# A nanobody against an anti-sigma factor antagonist

The surface this nanobody covered is formed by helices and neighbouring loops on an anti-sigma factor antagonist from Pseudonocardiaceae. It mixes small residues with larger nonpolar and charged ones. All structures and binding effects described here were inferred by computation, and none was observed in an experiment.

The target sequence: MRSTDPNTLTSQSTPAAQPRPLDSHGMRIDTERRSGDVVVAHVSGEVDLLSAPELRQWVEQHTSAGNGLVIDLDGVGFLGSAGLSVLAELSEKATNDKLAWAVVATKRVVLRPLEATGLVSQMPVHSDVDEAVKAVADTE

The starting nanobody (VHH): EVQLVESGGGQVETGGSLRLSCQASGSIRSVDNIAWFRQRPGKEREFVATILIEVNLTTYGSSVKGRFTISRDNAKSTVYLQMNSLKPEDTAVYYCYAYTFTYDSWGQGTQVTVSS

Residues are numbered sequentially along each chain, without an antibody numbering scheme. A script made each design by changing the best nanobody so far, called the incumbent.

## CDR3 and CDR1 at the two helices

The first design changed Asp104 to Ser in CDR3, where the aspartate had formed a salt bridge with target Arg112. Predicted affinity fell. Serine only grazed the arginine, suggesting that the charge pairing was useful.

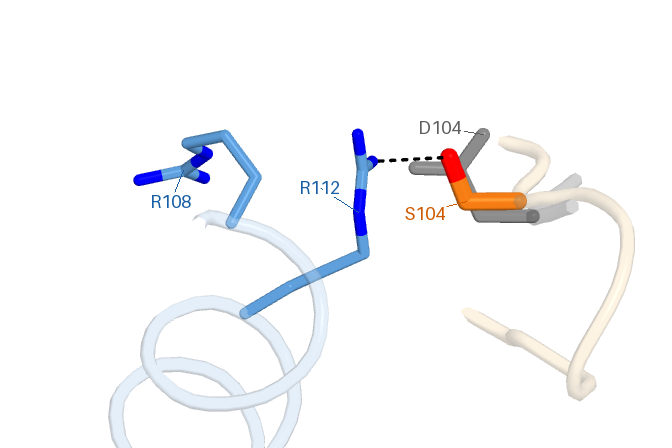
Asp104 to Ser near target Arg108 and Arg112, with the old side chain in gray, the new one in orange and target residues in blue. The close-ups each come from a single predicted structure, whose polar contacts are dashed; only those that persist from model to model count as bonds in the text.

In CDR1, Asp32 to Leu replaced a residue that scarcely reached target Ser81. This design ranked higher and became the incumbent. Leucine settled against target Ser81 and Leu84, while binder Asn33 gained contact with target Thr117, and binder Phe101 with target Pro113. A nonpolar side chain probably suited this patch better than a carboxylate, which is costly to remove from water.

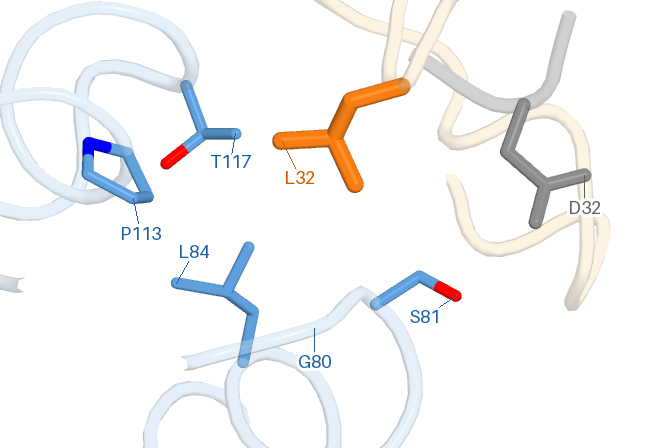
Asp32 to Leu beside target Ser81, Leu84 and Pro113.

## CDR2 and the aromatic residues of CDR3

Leu57 to Asp in CDR2 came with Phe101 to Asn in CDR3. The leucine had rested on target Ser85, and the phenylalanine on target Phe78 and Pro113. The pair underperformed in silico. Asp57 hydrogen-bonded to Ser85 but lay near target Glu89, and Asn101 kept only the Phe78 contact. Charge repulsion or the missing ring may have outweighed contacts gained elsewhere.

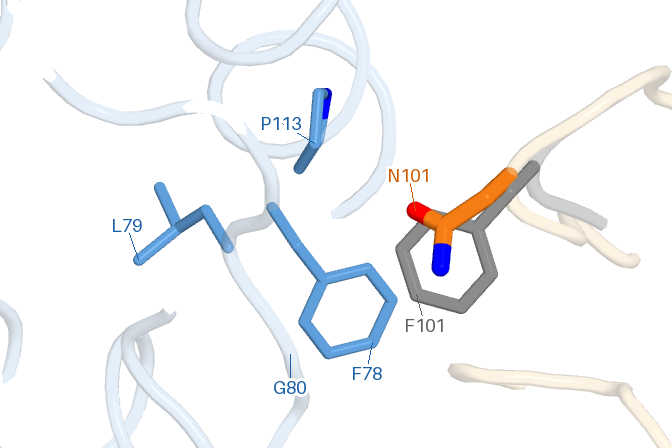
Phe101 to Asn near target Phe78 and Pro113.

Another design combined Val55 to Tyr with Phe101 to Ile. The CDR2 valine had touched target Ser81 and Ala82, while the phenylalanine spanned target Phe78 and Pro113. Predicted affinity fell sharply. Tyr55 added target Ser85, and Ile101 traded Pro113 for a backbone hydrogen bond to target Arg112. However, binder Leu32 lost its packing and binder Tyr97 lost its hydrogen bond to Arg112, so the new shapes may have unsettled the wider interface.

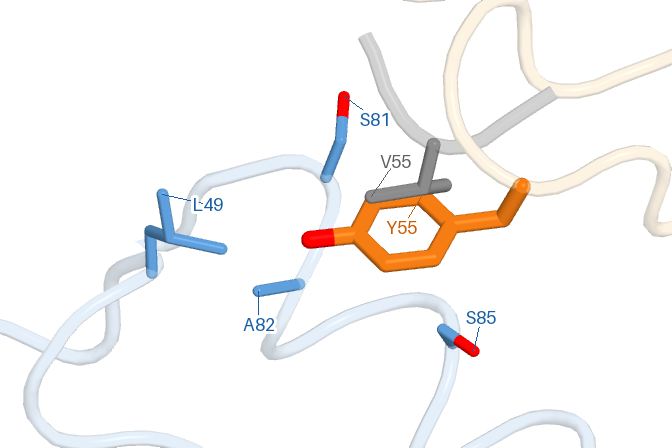
Val55 to Tyr beside target Ser81, Ala82 and Ser85.

Leu52 to Gly, Tyr97 to Ser and Asp104 to Ser were tried together. Leu52, in CDR2, had lain against target Ser81, Leu84 and Thr117. Tyr97 had covered target Ala116 and, along with Asp104, held target Arg112. The design ranked far lower. The nanobody shifted, Gly52 and Ser97 made no lasting contact, and Ser104 only brushed the arginine. Shortening all three probably removed support on both helices.

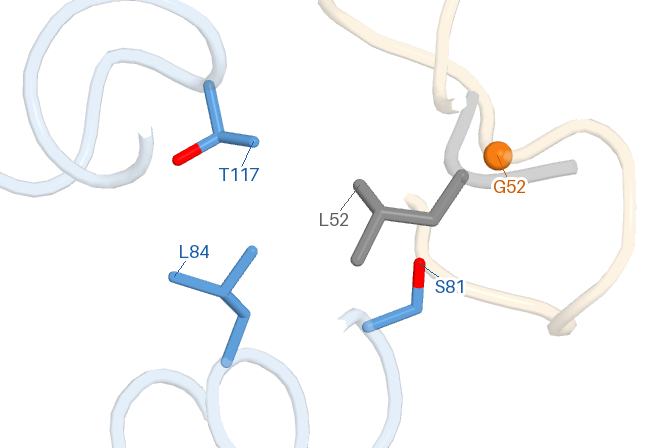
Leu52 to Gly opposite target Ser81, Leu84 and Thr117.

Within CDR3, Tyr97 to Phe, Tyr99 to Ser and Asp104 to Asn altered the residues around target Arg112. Both tyrosines had also touched target Ala116, and Tyr99 reached target Pro113. Predicted affinity was much lower. Phe97 stayed on Ala116 without bonding to the arginine, Ser99 hardly met the target, and Asn104 offered a hydrogen bond in place of the salt bridge. New backbone bonds to Arg112 apparently could not compensate.

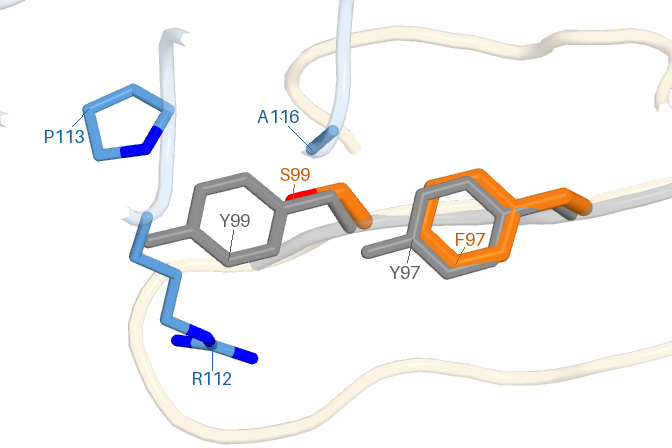
Tyr99 to Ser and Tyr97 to Phe near target Arg112, Pro113 and Ala116.

In CDR2, Leu52 to Gln was paired with Val55 to Trp. Between them, the old side chains had covered target Ser81, Ala82, Leu84 and Thr117. This design underperformed heavily in silico and could not be placed reliably on the target. Polarity at 52 or bulk at 55 could be responsible, but there were no dependable contacts to check.

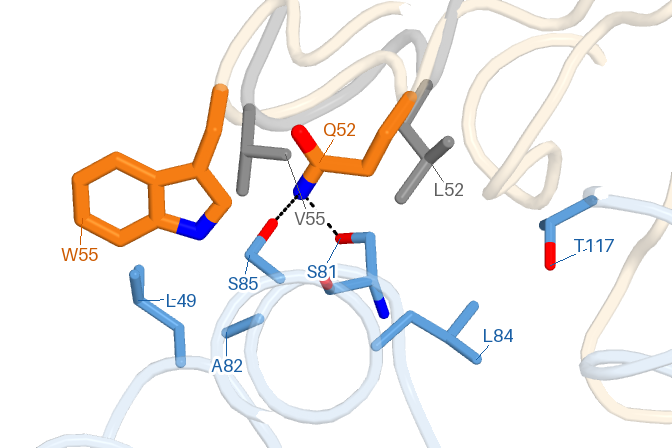
Leu52 to Gln and Val55 to Trp with target Ser81, Ala82, Leu84 and Thr117.

Leu57 to Lys and Phe101 to Trp revisited the leucine on target Ser85 and the ring on target Phe78 and Pro113. Predicted affinity rose, and both changes were carried forward. Lys57 kept Ser85 and formed a salt bridge with target Glu92. Trp101 stayed on Phe78 and hydrogen-bonded to the backbone of target Leu79, while binder Leu52 also reached Ser85. Either change may have helped by adding a polar interaction while retaining some packing.

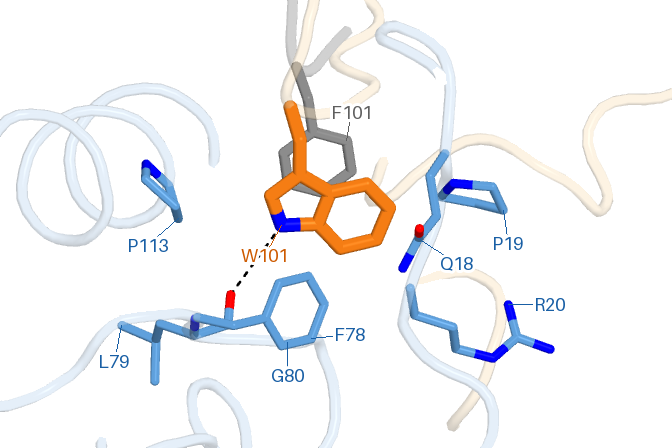
Phe101 to Trp beside target Phe78, Leu79 and Pro113.

## Around target Thr117 and the Phe78 loop

Next came Ser30 to Phe, Thr50 to Leu and Tyr97 to Met, one in each CDR. Ser30 had no stable partner, Thr50 had touched target Thr117, and Tyr97 had rested on target Ala116. The result ranked far below the incumbent. No trustworthy arrangement of the complex emerged, leaving the cause unresolved.

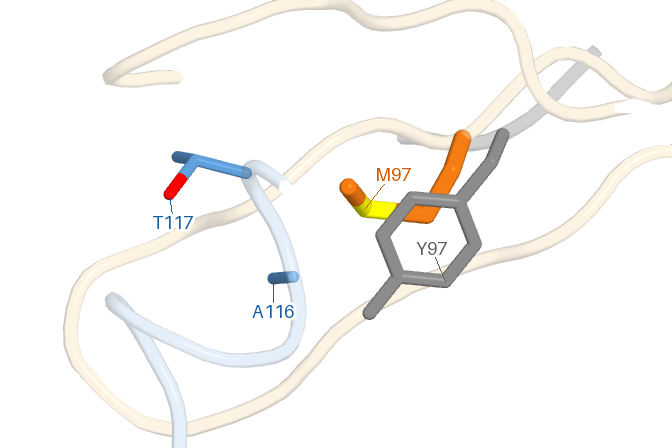
Tyr97 to Met with target Ala116 and Thr117.

Thr102 to Lys changed a CDR3 residue that made no persistent contact. Predicted affinity was essentially unchanged, and the incumbent stayed. Lysine found no regular partner either, which probably explains why its charge mattered little.

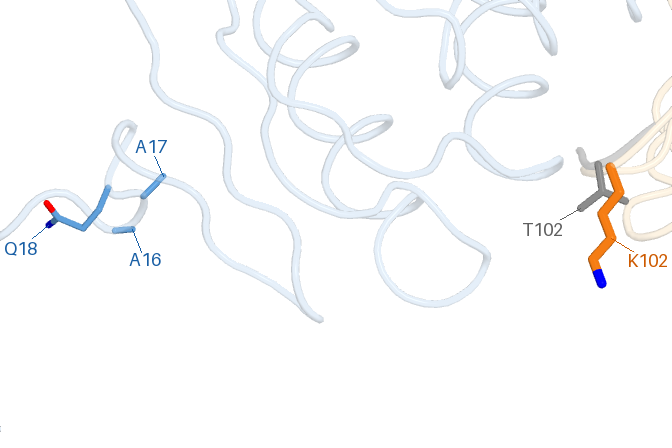
Thr102 to Lys with target Ala16, Ala17 and Gln18.

Leu32 to Tyr put a ring where leucine now touched target Ser81, Leu84 and Pro113. The two designs ranked about level, and leucine was retained. Tyrosine kept those partners, added target Gly80 and Thr117, and hydrogen-bonded to the backbone of target Leu79 and Gly80. The site evidently had room, though the contacts do not explain why no gain followed.

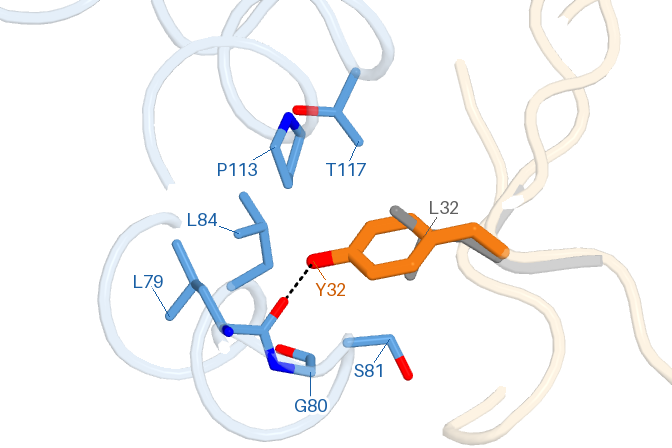
Leu32 to Tyr among target Leu79, Gly80, Ser81, Leu84 and Pro113.

## The end of CDR2 and its neighbours

Thr59 to Val in CDR2 accompanied Thr100 to Ser and Trp101 to Tyr in CDR3. Thr59 had skimmed target Ala88 and Thr117, Thr100 had no consistent contact, and Trp101 had engaged target Phe78 and the Leu79 backbone. This design outperformed the incumbent in silico and replaced it. Val59 packed against target Leu119. Tyr101 preserved the tryptophan's interactions and added target Pro113, while Ser100 stayed unengaged. Better nonpolar packing at 59 or 101 is plausible, although no change was tested alone.

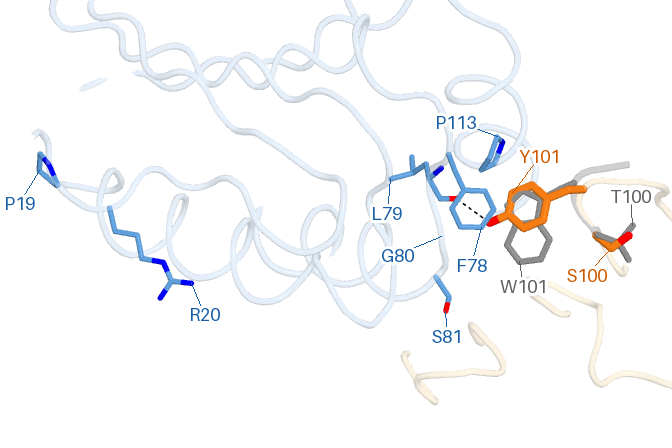
Trp101 to Tyr and Thr100 to Ser near target Phe78, Leu79 and Pro113.

Thr58 to Tyr, Val59 to Glu and Tyr97 to Val followed. Thr58 had lightly touched target Glu92, Val59 had met target Leu119, and Tyr97 had engaged target Arg112 and Ala116. Predicted affinity fell steeply. Tyr58 and Val97 lacked stable contacts, Glu59 moved to target Ala88, and binder Leu52 lost target Leu84. The lost interactions probably cost more than was recovered by a new salt bridge from binder Lys57 to target Glu89.

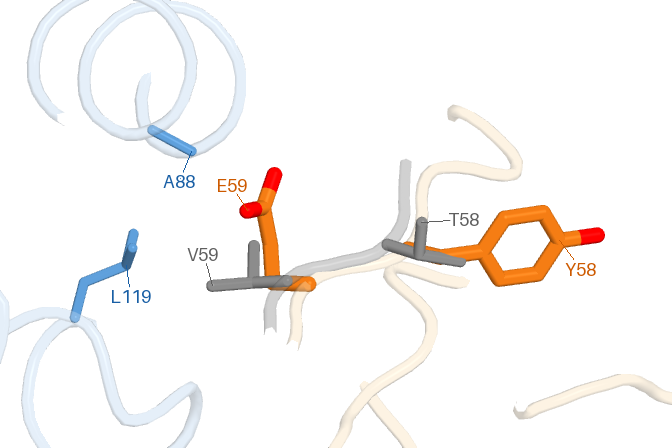
Val59 to Glu and Thr58 to Tyr near target Ala88 and Leu119.

## The patch around target Ser81 and Leu84

Leu32 to Arg introduced a positive charge where leucine lay against target Ser81, Leu84 and Pro113. It ranked much lower. Arginine made only glancing contact with Ser81, and binder Glu54 lost its hydrogen bond to that serine. Together with the earlier aspartate, this suggests that the patch disfavors either charge.

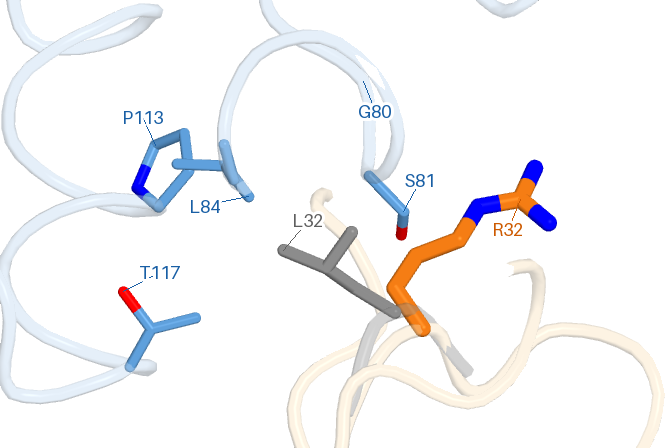
Leu32 to Arg beside target Ser81, Leu84 and Pro113.

Leu32 to Gln replaced the same leucine, alongside Thr50 to Gly and Tyr97 to His. Thr50 had contacted target Thr117, and Tyr97 target Arg112 and Ala116. Predicted affinity was lower. Gln32 made just a backbone hydrogen bond to target Ser81, Gly50 lost contact, and His97 kept only Ala116. Reduced packing is a likely cause, but it cannot be assigned to one change.

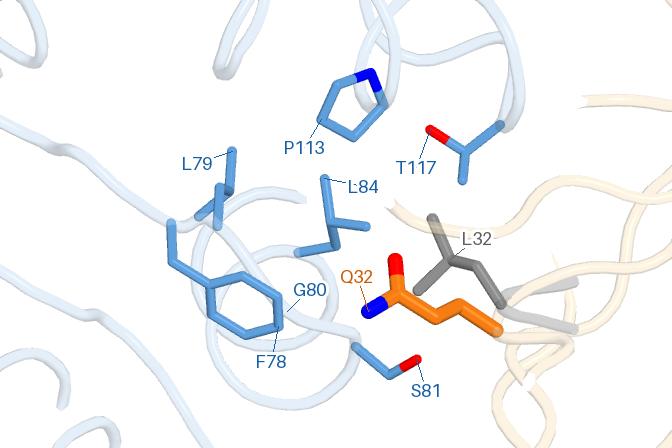
Leu32 to Gln near target Ser81, Leu84 and Pro113.

Leu52 to Phe was combined with Thr58 to Tyr. The leucine had nestled among target Ser81, Leu84, Ser85 and Thr117, while the threonine just reached target Glu92. The design underperformed in silico. Phe52 kept all but Ser85, Tyr58 had no lasting partner, and binder Glu54 came away from target Leu49. The rigid ring may have fitted less well than leucine, though Tyr58 could also have contributed.

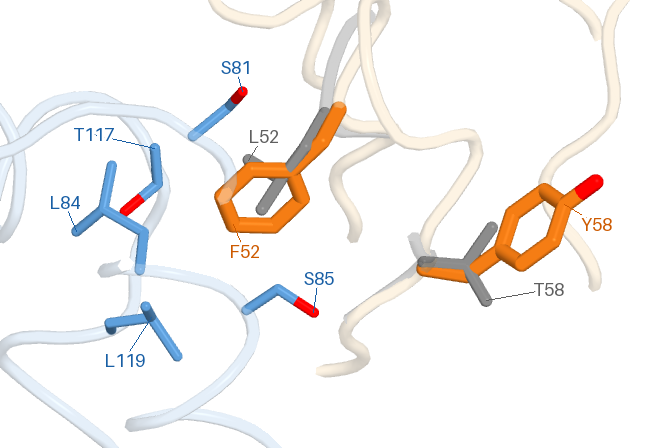
Leu52 to Phe and Thr58 to Tyr with target Ser81, Leu84, Ser85 and Thr117.

Ala35 to Ile in CDR1 came with Leu52 to Gln and Tyr101 to Leu. The alanine had grazed target Ala116, Leu52 had bridged the two helices, and Tyr101 had engaged target Phe78, Leu79 and Pro113. Predicted affinity fell a long way, and the nanobody's placement became uncertain. Both designs containing Gln52 ended this way, which casts suspicion on it without isolating its effect.

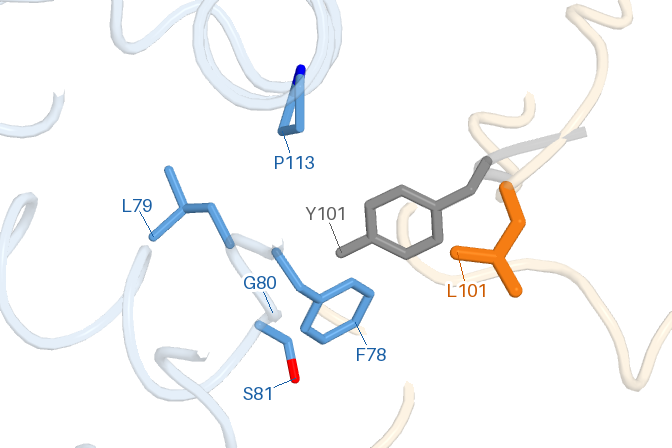
Tyr101 to Leu, with the variant overlaid on the incumbent's pose, near target Phe78, Leu79 and Pro113.

Asn33 to Gln and Thr50 to Leu enlarged two residues that had touched target Thr117, with Asn33 also hydrogen-bonding to the backbone of target Ala116. The design ranked far lower. Both replacements kept those contacts, and Gln33 added packing on Ala116. However, binder Leu52 lost Thr117 and binder Glu54 lost its bond to target Ser81, so the extra bulk may have displaced neighbouring residues.

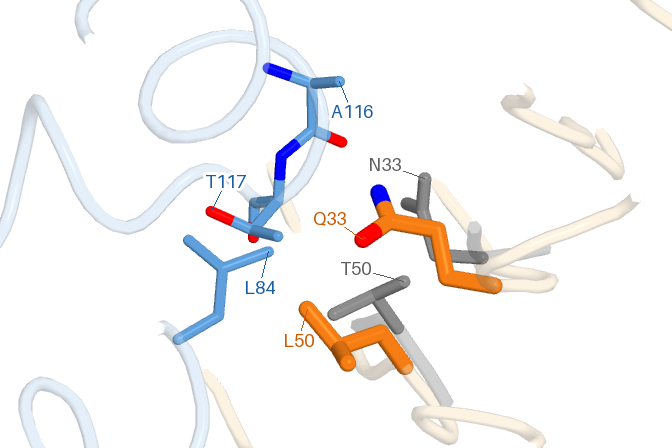
Asn33 to Gln and Thr50 to Leu near target Leu84, Ala116 and Thr117.

## The whole interface

The best design carried Asp32 to Leu, Leu57 to Lys, Thr59 to Val, Thr100 to Ser and Phe101 to Tyr. It ranked far higher than the starting nanobody, and its interface was predicted with confidence.

Its sequence: EVQLVESGGGQVETGGSLRLSCQASGSIRSVLNIAWFRQRPGKEREFVATILIEVNKTVYGSSVKGRFTISRDNAKSTVYLQMNSLKPEDTAVYYCYAYSYTYDSWGQGTQVTVSS

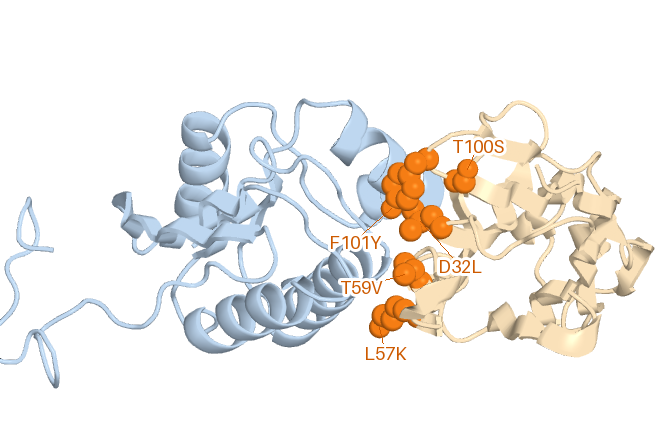
The final complex, with the target in pale blue, the binder in pale orange and side chains that differ from the start as orange spheres.

The predictions favored nonpolar packing across target Ser81, Leu84, Pro113 and Thr117, supplied by binder Leu32 and Leu52. The clearest evidence was at position 32, where leucine and tyrosine did equally well and charged residues did worse. Beside them, the compact binder residues Asn33 and Thr50 appeared to fit the space around Thr117.

Around that centre, the favored binder offered Asp104 to target Arg112, with its own Tyr97 and Tyr99 covering target Ala116. Combined changes also supported a positive residue at 57 for target Glu92, a small nonpolar one at 59 for target Leu119, and an aromatic hydrogen-bond donor at 101 for target Phe78 and the Leu79 backbone.

The predictions argued against charge at binder position 32 and against removing the acid at 104. More tentatively, they disfavored an acid at 57 or 59, extra bulk at 33, 50 or 55, and replacing Leu52 or the CDR3 tyrosines. New contacts alone did not ensure a higher rank, particularly when existing packing was lost elsewhere.